A nanobody against Mini-ribonuclease 3

The starting design was a nanobody (VHH) that sat with its three binding loops, CDR1, CDR2 and CDR3, against a mostly helical surface of Mini-ribonuclease 3 from Cyanobacteriota. All structures and all differences in binding described here came from computation, not measurement.

Target sequence: MDPVQIRSLSLEALAYLGDAVWELHVRTRVLLPPRRLQWLHGDTVACVRASAQAKLATCLSPHLTVEEADWLRRGRNAGGTVPRRLDPATYRLATAFEALLGYLFLADRDRLGVILHLCDEFQHHHGPDTPSPEA

Starting design: EVQLVESGGRLVRTGGSLRLSCAASGLNISTQLMSWFRQAPGKEREVVADIYVHSGIAWHADFVKGRFTISRDNAKNTVYLQMNSLKPEDTAVYYCARIGGFGGATYSHWGQGTQVTVSS

Modelled complex:
Amino acid sequence: MDPVQIRSLSLEALAYLGDAVWELHVRTRVLLPPRRLQWLHGDTVACVRASAQAKLATCLSPHLTVEEADWLRRGRNAGGTVPRRLDPATYRLATAFEALLGYLFLADRDRLGVILHLCDEFQHHHGPDTPSPEA
Amino acid sequence: EVQLVESGGRLVRTGGSLRLSCAASGLNISTQLMSWFRQAPGKEREVVADIYVHSGIAWHADFVKGRFTISRDNAKNTVYLQMNSLKPEDTAVYYCARIGGFGGATYSHWGQGTQVTVSS
Repeated sequence: MDPVQIRSLSLEALAYLGDAVWELHVRTRVLLPPRRLQWLHGDTVACVRASAQAKLATCLSPHLTVEEADWLRRGRNAGGTVPRRLDPATYRLATAFEALLGYLFLADRDRLGVILHLCDEFQHHHGPDTPSPEA
Repeated sequence: EVQLVESGGRLVRTGGSLRLSCAASGLNISTQLMSWFRQAPGKEREVVADIYVHSGIAWHADFVKGRFTISRDNAKNTVYLQMNSLKPEDTAVYYCARIGGFGGATYSHWGQGTQVTVSS
């Protein structure tokens, strides 16, 4: 898909795609190291919840390029309908996270790999001790 | 084609210092995750340090923490490993690697390595 086509996609369309990208990534991640079957299902559900995605969007901020940060800002400012059972800020930020992944899937899969790896670091460590900034 | 070329490995005495370089070609490292690995004879390859090149934020393995520092120079498309307080246990071939894209192998490109030998 060329850059013009990607820019014509709505935030919601990119988030639709990003939901699948994140789900696939999480399922792949929980297979390594090999785990018992019940852990695989439980781990996947916890990682794909809107609250987990919103937390990741926040943690990613210092690592994002200007363009990537702009996608998150646009998602936070989106005016779409929010499901009644969800906190609006959490839902919007989770949607922005998914839209970022959908965008990178179409535009830059190498960069997508970097972002997903960083997400793994944040989630695997349960509020990880972030390594010191490089010298 | 993407190539990663390590350099700077040599023989040094215990307590000495050494700086390794990894020059990339065919790839702009500025938005990549770059890693240093090492492999001692008869042992498995192990991660030493990672850097998210855009932010400059790094991670170091516990066994090198405080002694090794990963860094980068975007203008030179190069990643470095500064190794201080070297020990005989640090003797290994050191490899530069970068993470693969989505749907590919975890590490998609490797250098050929540079030998570091730390003598007593």

Residues are numbered sequentially along each chain, not by an antibody scheme. In CDR1, Thr31 lay against target Arg111 and hydrogen-bonded to it through its own backbone, while Leu33 rested on target Val114 and His117. In CDR2, Tyr52, Ser55 and Ile57 gathered around target His63, and His54 reached target Leu64 and Thr65. In CDR3, Arg98 formed a salt bridge with target Asp110, and Phe102 covered a hydrophobic patch made of target Val21, Leu24, Phe105, Leu112 and Leu116. This design served as the first running best.

The first candidate, Gly100→Tyr in CDR3, greatly reduced predicted binding. The glycine had made no lasting contact with the target, and the tyrosine variant could not be placed with confidence. Glycine allows backbone angles that other residues resist, so the loop may have needed that freedom.

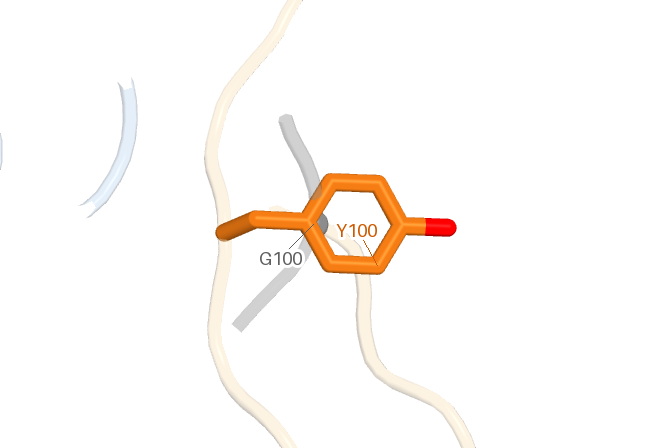
Gly100→Tyr laid onto the earlier design's pose, with the old side chain gray and the new one orange; target residues are blue in close-ups, but none is near enough to appear here. Dashes in these pictures mark polar contacts in a single prediction; the discussion ignores those that don't recur across predictions.

Thr31→Val in CDR1 came out far behind in the prediction. Valine is close to threonine in shape but has a methyl in place of the hydroxyl. The hydrogen bond to target Arg111 had come from the backbone, so that contact did not explain the loss, and the variant gave no reliable structure to inspect.

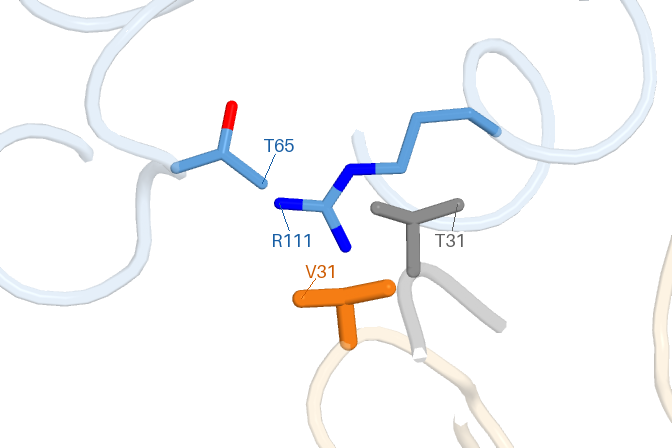
Thr31→Val with target Thr65 and Arg111.

With Ile51→Asn in CDR2, predicted binding fell sharply. Ile51 had no regular partner on the target, yet the binder's placement became uncertain without it. A polar amide may have disturbed the nanobody's own hydrophobic packing beneath the loop that carried Tyr52.

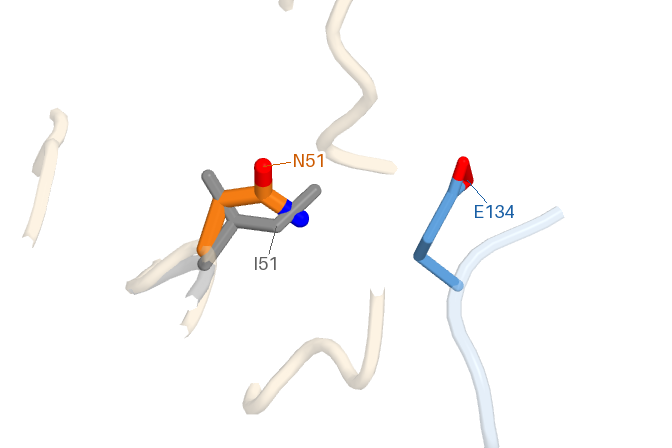
Ile51→Asn laid onto the earlier pose, with target Glu134.

Gly101→Leu in CDR3 left predicted binding much reduced. The glycine had only grazed target Arg109, Asp110 and Gly113, and no dependable arrangement emerged with leucine. Where a loop runs so close to a helix, there is probably little room for a branched side chain.

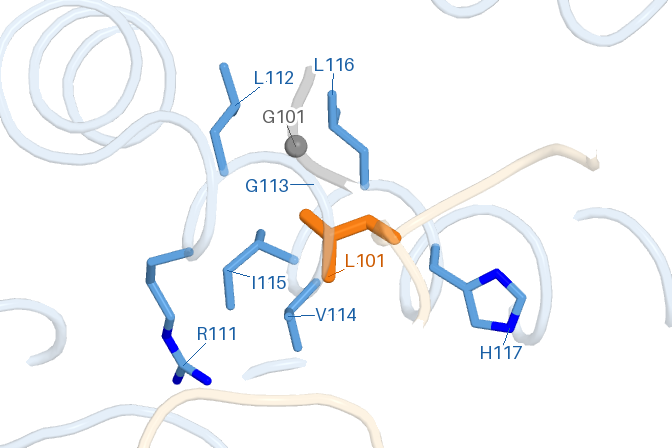
Gly101→Leu laid onto the earlier pose, with the target stretch from Arg111 to His117.

Tyr52→Leu in CDR2 came out behind the running best in the prediction. The tyrosine had lain against target His63, Val114 and Leu118, whereas the leucine's contacts could not be established. Leucine is also hydrophobic, but it probably could not replace a flat ring spanning both a histidine and aliphatic side chains.

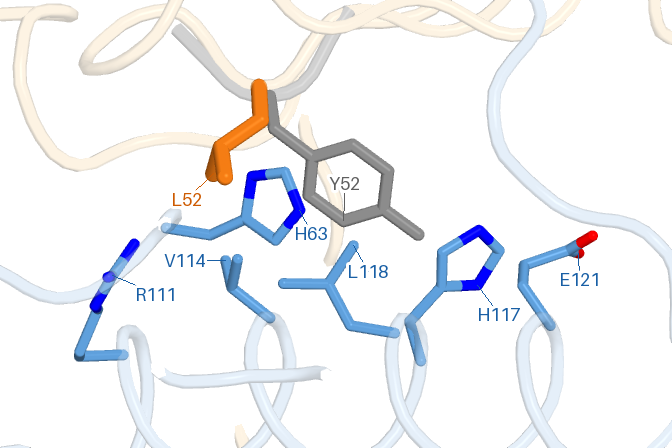
Tyr52→Leu among target residues including His63, Val114 and Leu118.

Predicted binding was greatly reduced by Gly101→Arg. The glycine's light touch on the target again gave way to an uncertain complex. Since a flexible, charged side chain fared poorly just as a hydrophobic one had, even with target Asp110 nearby, the likely limit was space or backbone shape.

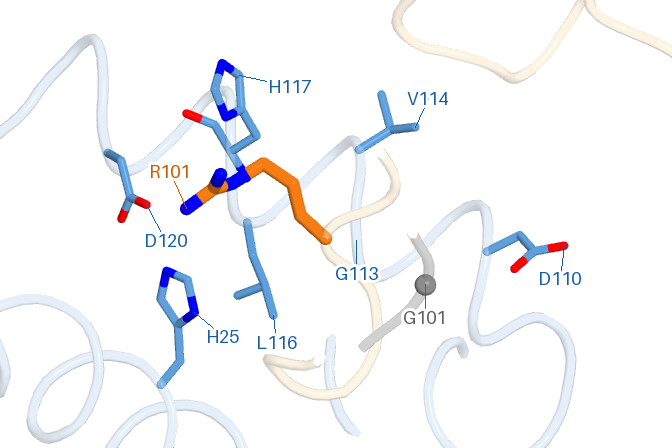
Gly101→Arg laid onto the earlier pose, with target residues including Asp110, Gly113 and His117.

Thr31→Ser + His54→Arg + Ile99→Leu, with a change in each loop, fell far behind in the prediction. Thr31 had leaned on target Arg111, and His54 had touched target Thr65 while hydrogen-bonding to the backbone of target Leu64. Ile99 had made no consistent contact. A long arginine may have fitted poorly where the histidine sat, but the model was unreliable and no single change could be blamed.

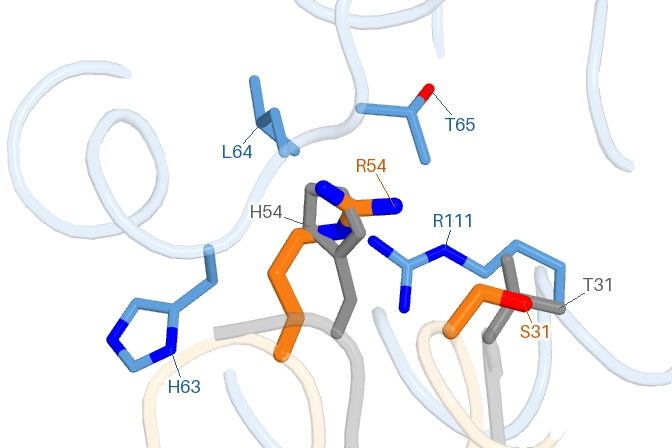
His54→Arg and Thr31→Ser with target His63, Leu64, Thr65 and Arg111.

Tyr52→Trp strongly reduced predicted binding. The position stayed aromatic, but the binder no longer settled convincingly on the target. The space bounded by target His63, Val114 and Leu118 may have suited a single ring better than the wider indole.

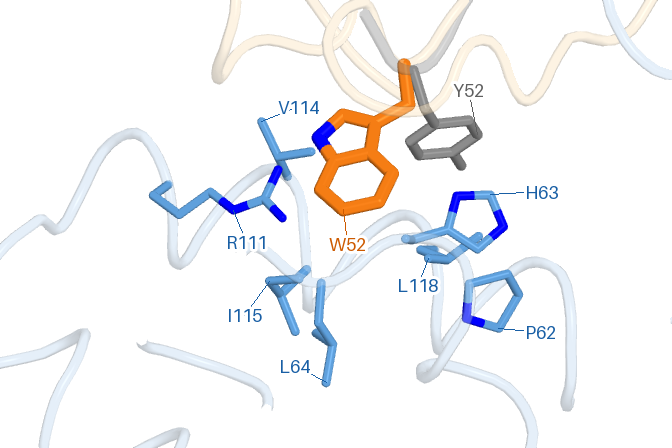
Tyr52→Trp laid onto the earlier pose, with target residues including His63, Val114 and Leu118.

The candidate carrying Ile99→Arg in CDR3 came out far behind in the prediction. Isoleucine had no stable target contact to lose, and those of arginine remained unknown. A long, positive side chain beside the binder's own Arg98 may have been hard to accommodate.

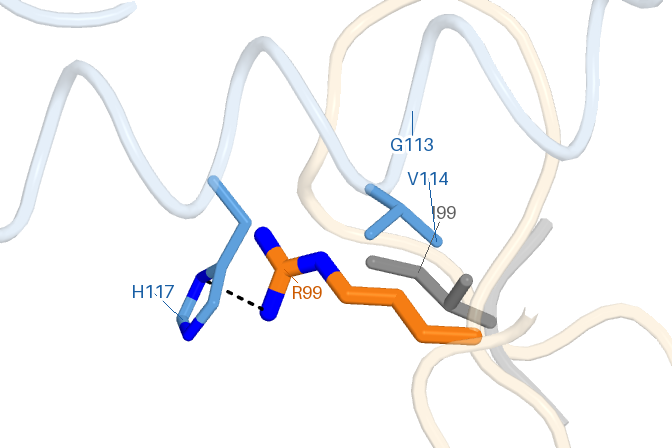
Ile99→Arg with target Gly113, Val114 and His117.

Ser55→Thr in CDR2 brought a large reduction in predicted binding. The serine had touched target His63 and hydrogen-bonded to it. Threonine keeps the hydroxyl, but its extra methyl might have crowded the histidine or strained the loop; the modelled complex was too uncertain to tell.

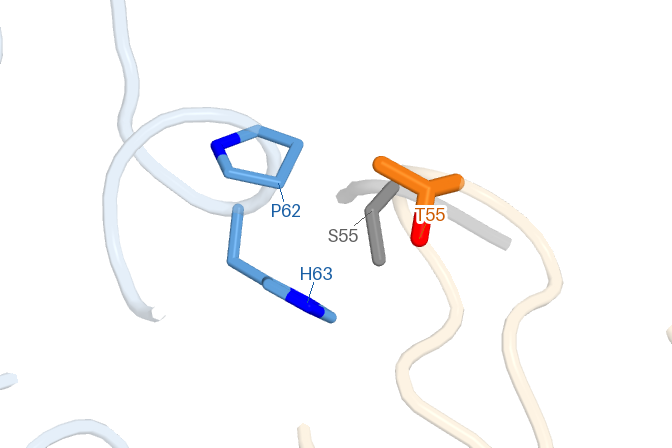
Ser55→Thr with target Pro62 and His63.

Tyr52→Ile + Ser55→Thr + Ile57→His trailed far behind in the prediction. All the replaced side chains had met target His63, and without them the binder had no well-defined position. Ser55→Thr had been very costly alone and could have accounted for the result, so little could be concluded about the other changes.

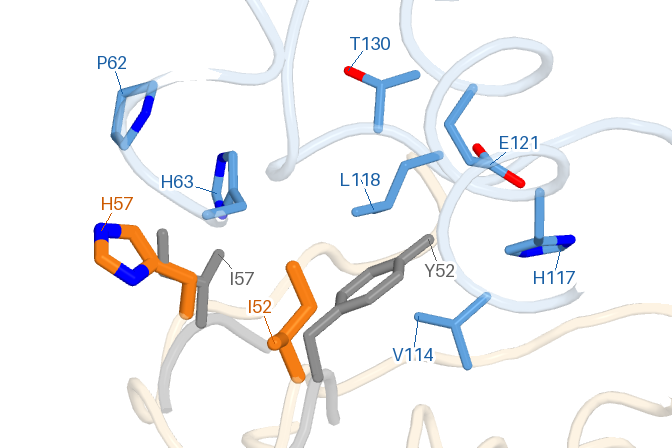
Tyr52→Ile and Ile57→His with target residues including Pro62, His63, Val114 and Leu118.

Ile99→Phe improved predicted binding and became the running best. Where isoleucine had found no steady partner, phenylalanine lay against target Gly113 and His117, and the binder shifted on the target. A glycine in a helix leaves a shallow hollow that a flat ring can cover, and a histidine one turn along offers further surface. This added packing was the likely source of the gain.

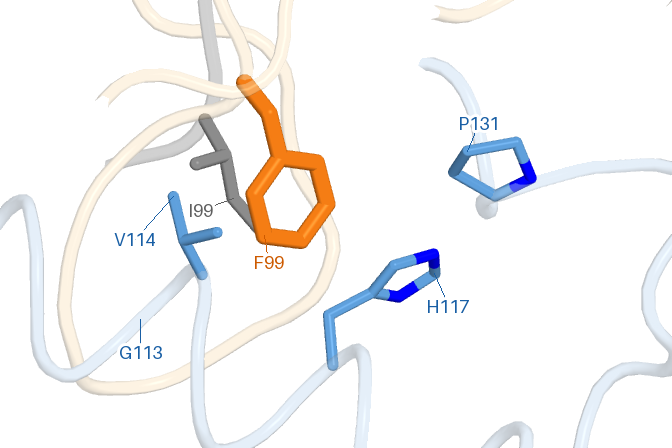
Ile99→Phe with target Gly113, Val114, His117 and Pro131.

Built on the Phe99 design, Tyr52→Val + Ala105→Ser + Tyr107→Lys greatly reduced predicted binding. In CDR3, Ala105 had made no sustained contact, while Tyr107 had rested on target Pro133. The candidate yielded no trustworthy structure. Removing the Tyr52 ring from target His63, Val114 and Leu118 was a plausible cause, given the earlier replacements there, but its share was not isolated.

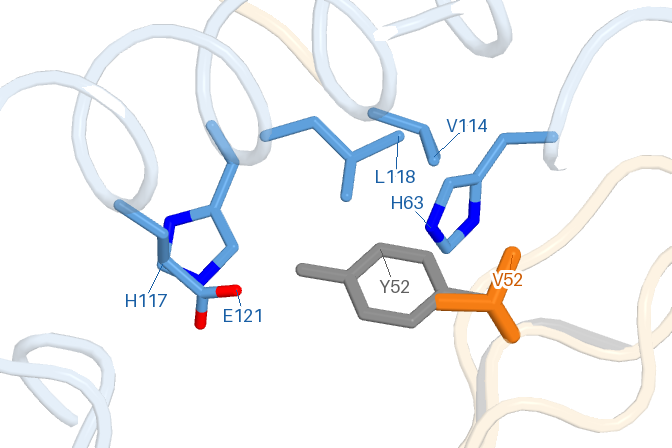
Tyr52→Val laid onto the earlier pose, with target His63, Val114, His117, Leu118 and Glu121.

Thr31→Tyr came out far behind the running best in the prediction. The tyrosine kept both the packing and the backbone hydrogen bond with target Arg111, and it also reached target Thr65 as the binder moved. These contacts did not account for the loss. Together with the valine result, it suggested that this position preferred a side chain both small and polar.

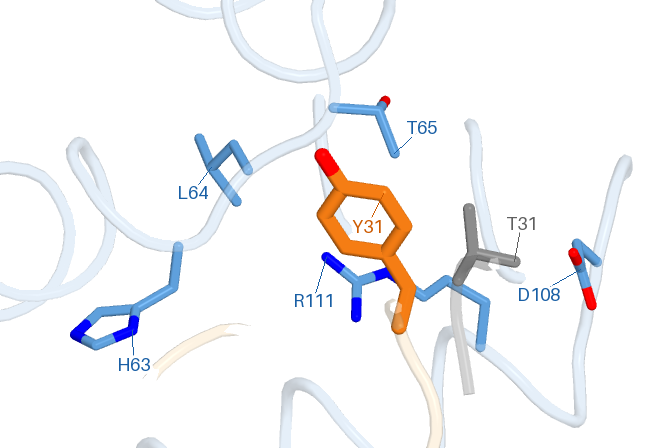
Thr31→Tyr with target residues including Thr65, Asp108 and Arg111.

With Asp50→Lys in CDR2, predicted binding improved, and the change joined Phe99 in the running best. The aspartate had merely brushed target Pro131. Lysine hydrogen-bonded to target His117 and formed a salt bridge with target Glu121, while the binder shifted and Tyr52 gained contact with the same histidine. Replacing a short, negative side chain with a long, positive one probably supplied both the reach and the charge that this part of the helix favored.

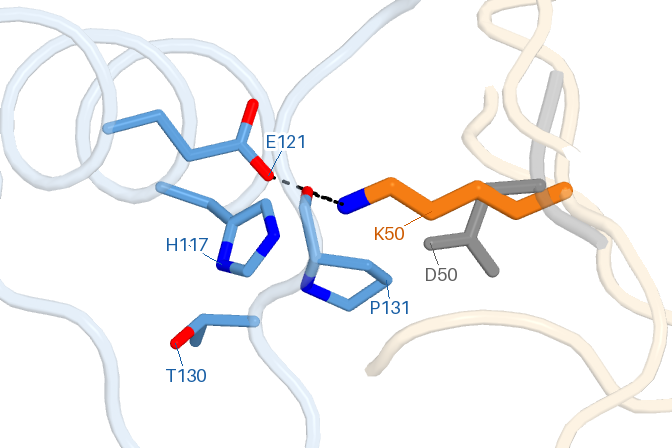
Asp50→Lys with target His117, Glu121, Thr130 and Pro131.

Phe102→Trp in CDR3 left predicted binding essentially unchanged, and the running best kept its phenylalanine. Tryptophan still lay against target Leu24, Phe105, Leu112 and Leu116 and preserved the backbone-to-backbone hydrogen bond with target Arg109, although contact with target Val21 was lost. The hydrophobic patch appeared to accept either aromatic side chain.

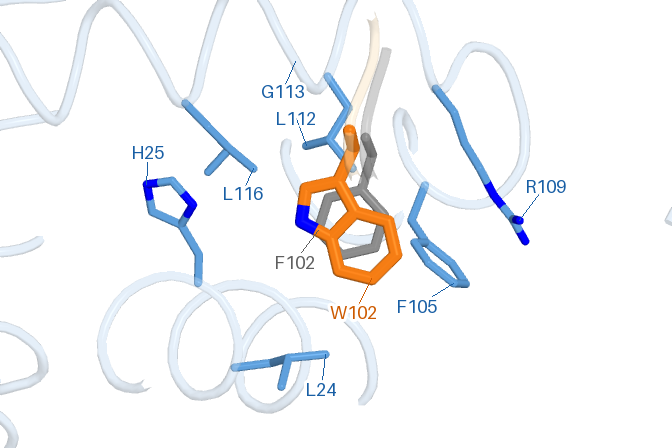
Phe102→Trp with target residues including Leu24, Phe105, Leu112 and Leu116.

Gln32→Ser + Phe99→Asn + Phe102→Trp came out ahead in the prediction, and all three changes were carried forward. In CDR1, Gln32 had skimmed target Asp110 and Val114, and serine skimmed only the valine. Asn99 gave up the ring's contacts with target Gly113 and His117, instead touching target Val114 and hydrogen-bonding to the backbone of target Asp110. Trp102 kept all the phenylalanine's contacts and added target His25. Since tryptophan alone had made no clear difference, the gain presumably involved the other changes or their combination. A compact asparagine may have tethered the loop while letting the indole settle, but no candidate tested this separately.

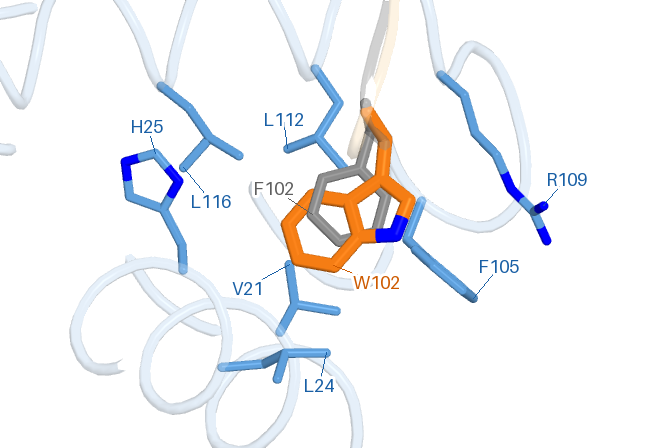
Phe102→Trp with target Val21, Leu24, His25, Phe105, Arg109, Leu112 and Leu116.

Tyr107→Ile in CDR3 reduced predicted binding and was not kept. In this background neither side chain held a steady contact with the target, yet the binder moved. Trp102 gained a hydrogen bond to target His25, and the backbones of binder Gly103 and Gly104 bonded to target His117 and the backbone of target Gly113, respectively. Meanwhile Tyr52 lost its packing with target His117, Arg98 its packing with target Asp110, and Asn99 its bond to that aspartate's backbone. Tyr107 may therefore have supported the shape of the loop, and the new hydrogen bonds apparently did not make up for what was displaced.

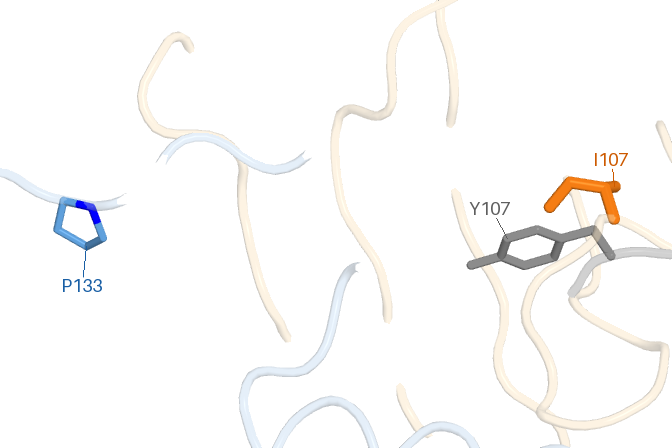
Tyr107→Ile with target Pro133.

The best design overall differed from the start by Gln32→Ser + Asp50→Lys + Ile99→Asn + Phe102→Trp. It came out far ahead of the starting design in the prediction, and its interface was modelled with confidence.

Final design: EVQLVESGGRLVRTGGSLRLSCAASGLNISTSLMSWFRQAPGKEREVVAKIYVHSGIAWHADFVKGRFTISRDNAKNTVYLQMNSLKPEDTAVYYCARNGGWGGATYSHWGQGTQVTVSS

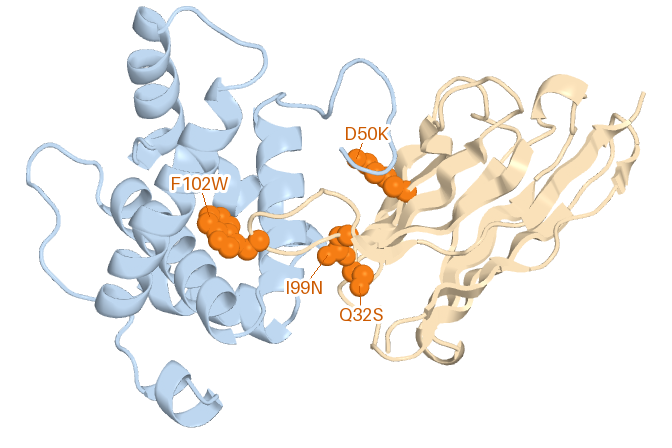
The whole final complex, with the target pale blue, the binder pale orange and the side chains that differ from the start as orange spheres.

Against this target, the predictions favored an aromatic residue at binder position 102, phenylalanine or tryptophan, on the hydrophobic patch around target Leu24, Phe105, Leu112 and Leu116. They favored lysine at 50 for target His117 and Glu121, and tyrosine at 52, which in the final model spanned target His63, Val114, His117 and Leu118 and hydrogen-bonded to target Glu121. Position 99 did best when it engaged the target, through phenylalanine packing or, alongside Ser32 and Trp102, an asparagine hydrogen bond. Small polar residues were preferred at the edges: Thr31 by target Arg111 and Ser55 by target His63. Binder Leu33, His54, Ile57 and Arg98 also carried the interface, although none was varied alone.

The predictions disfavored bulky replacements for binder Gly100 and Gly101, leucine or tryptophan at 52, arginine at 99, tyrosine at 31, and even the modest changes Thr31→Val and Ser55→Thr. They also favored keeping Ile51 and Tyr107, which had no lasting contact with the target in the final model but may have held the binding loops in shape.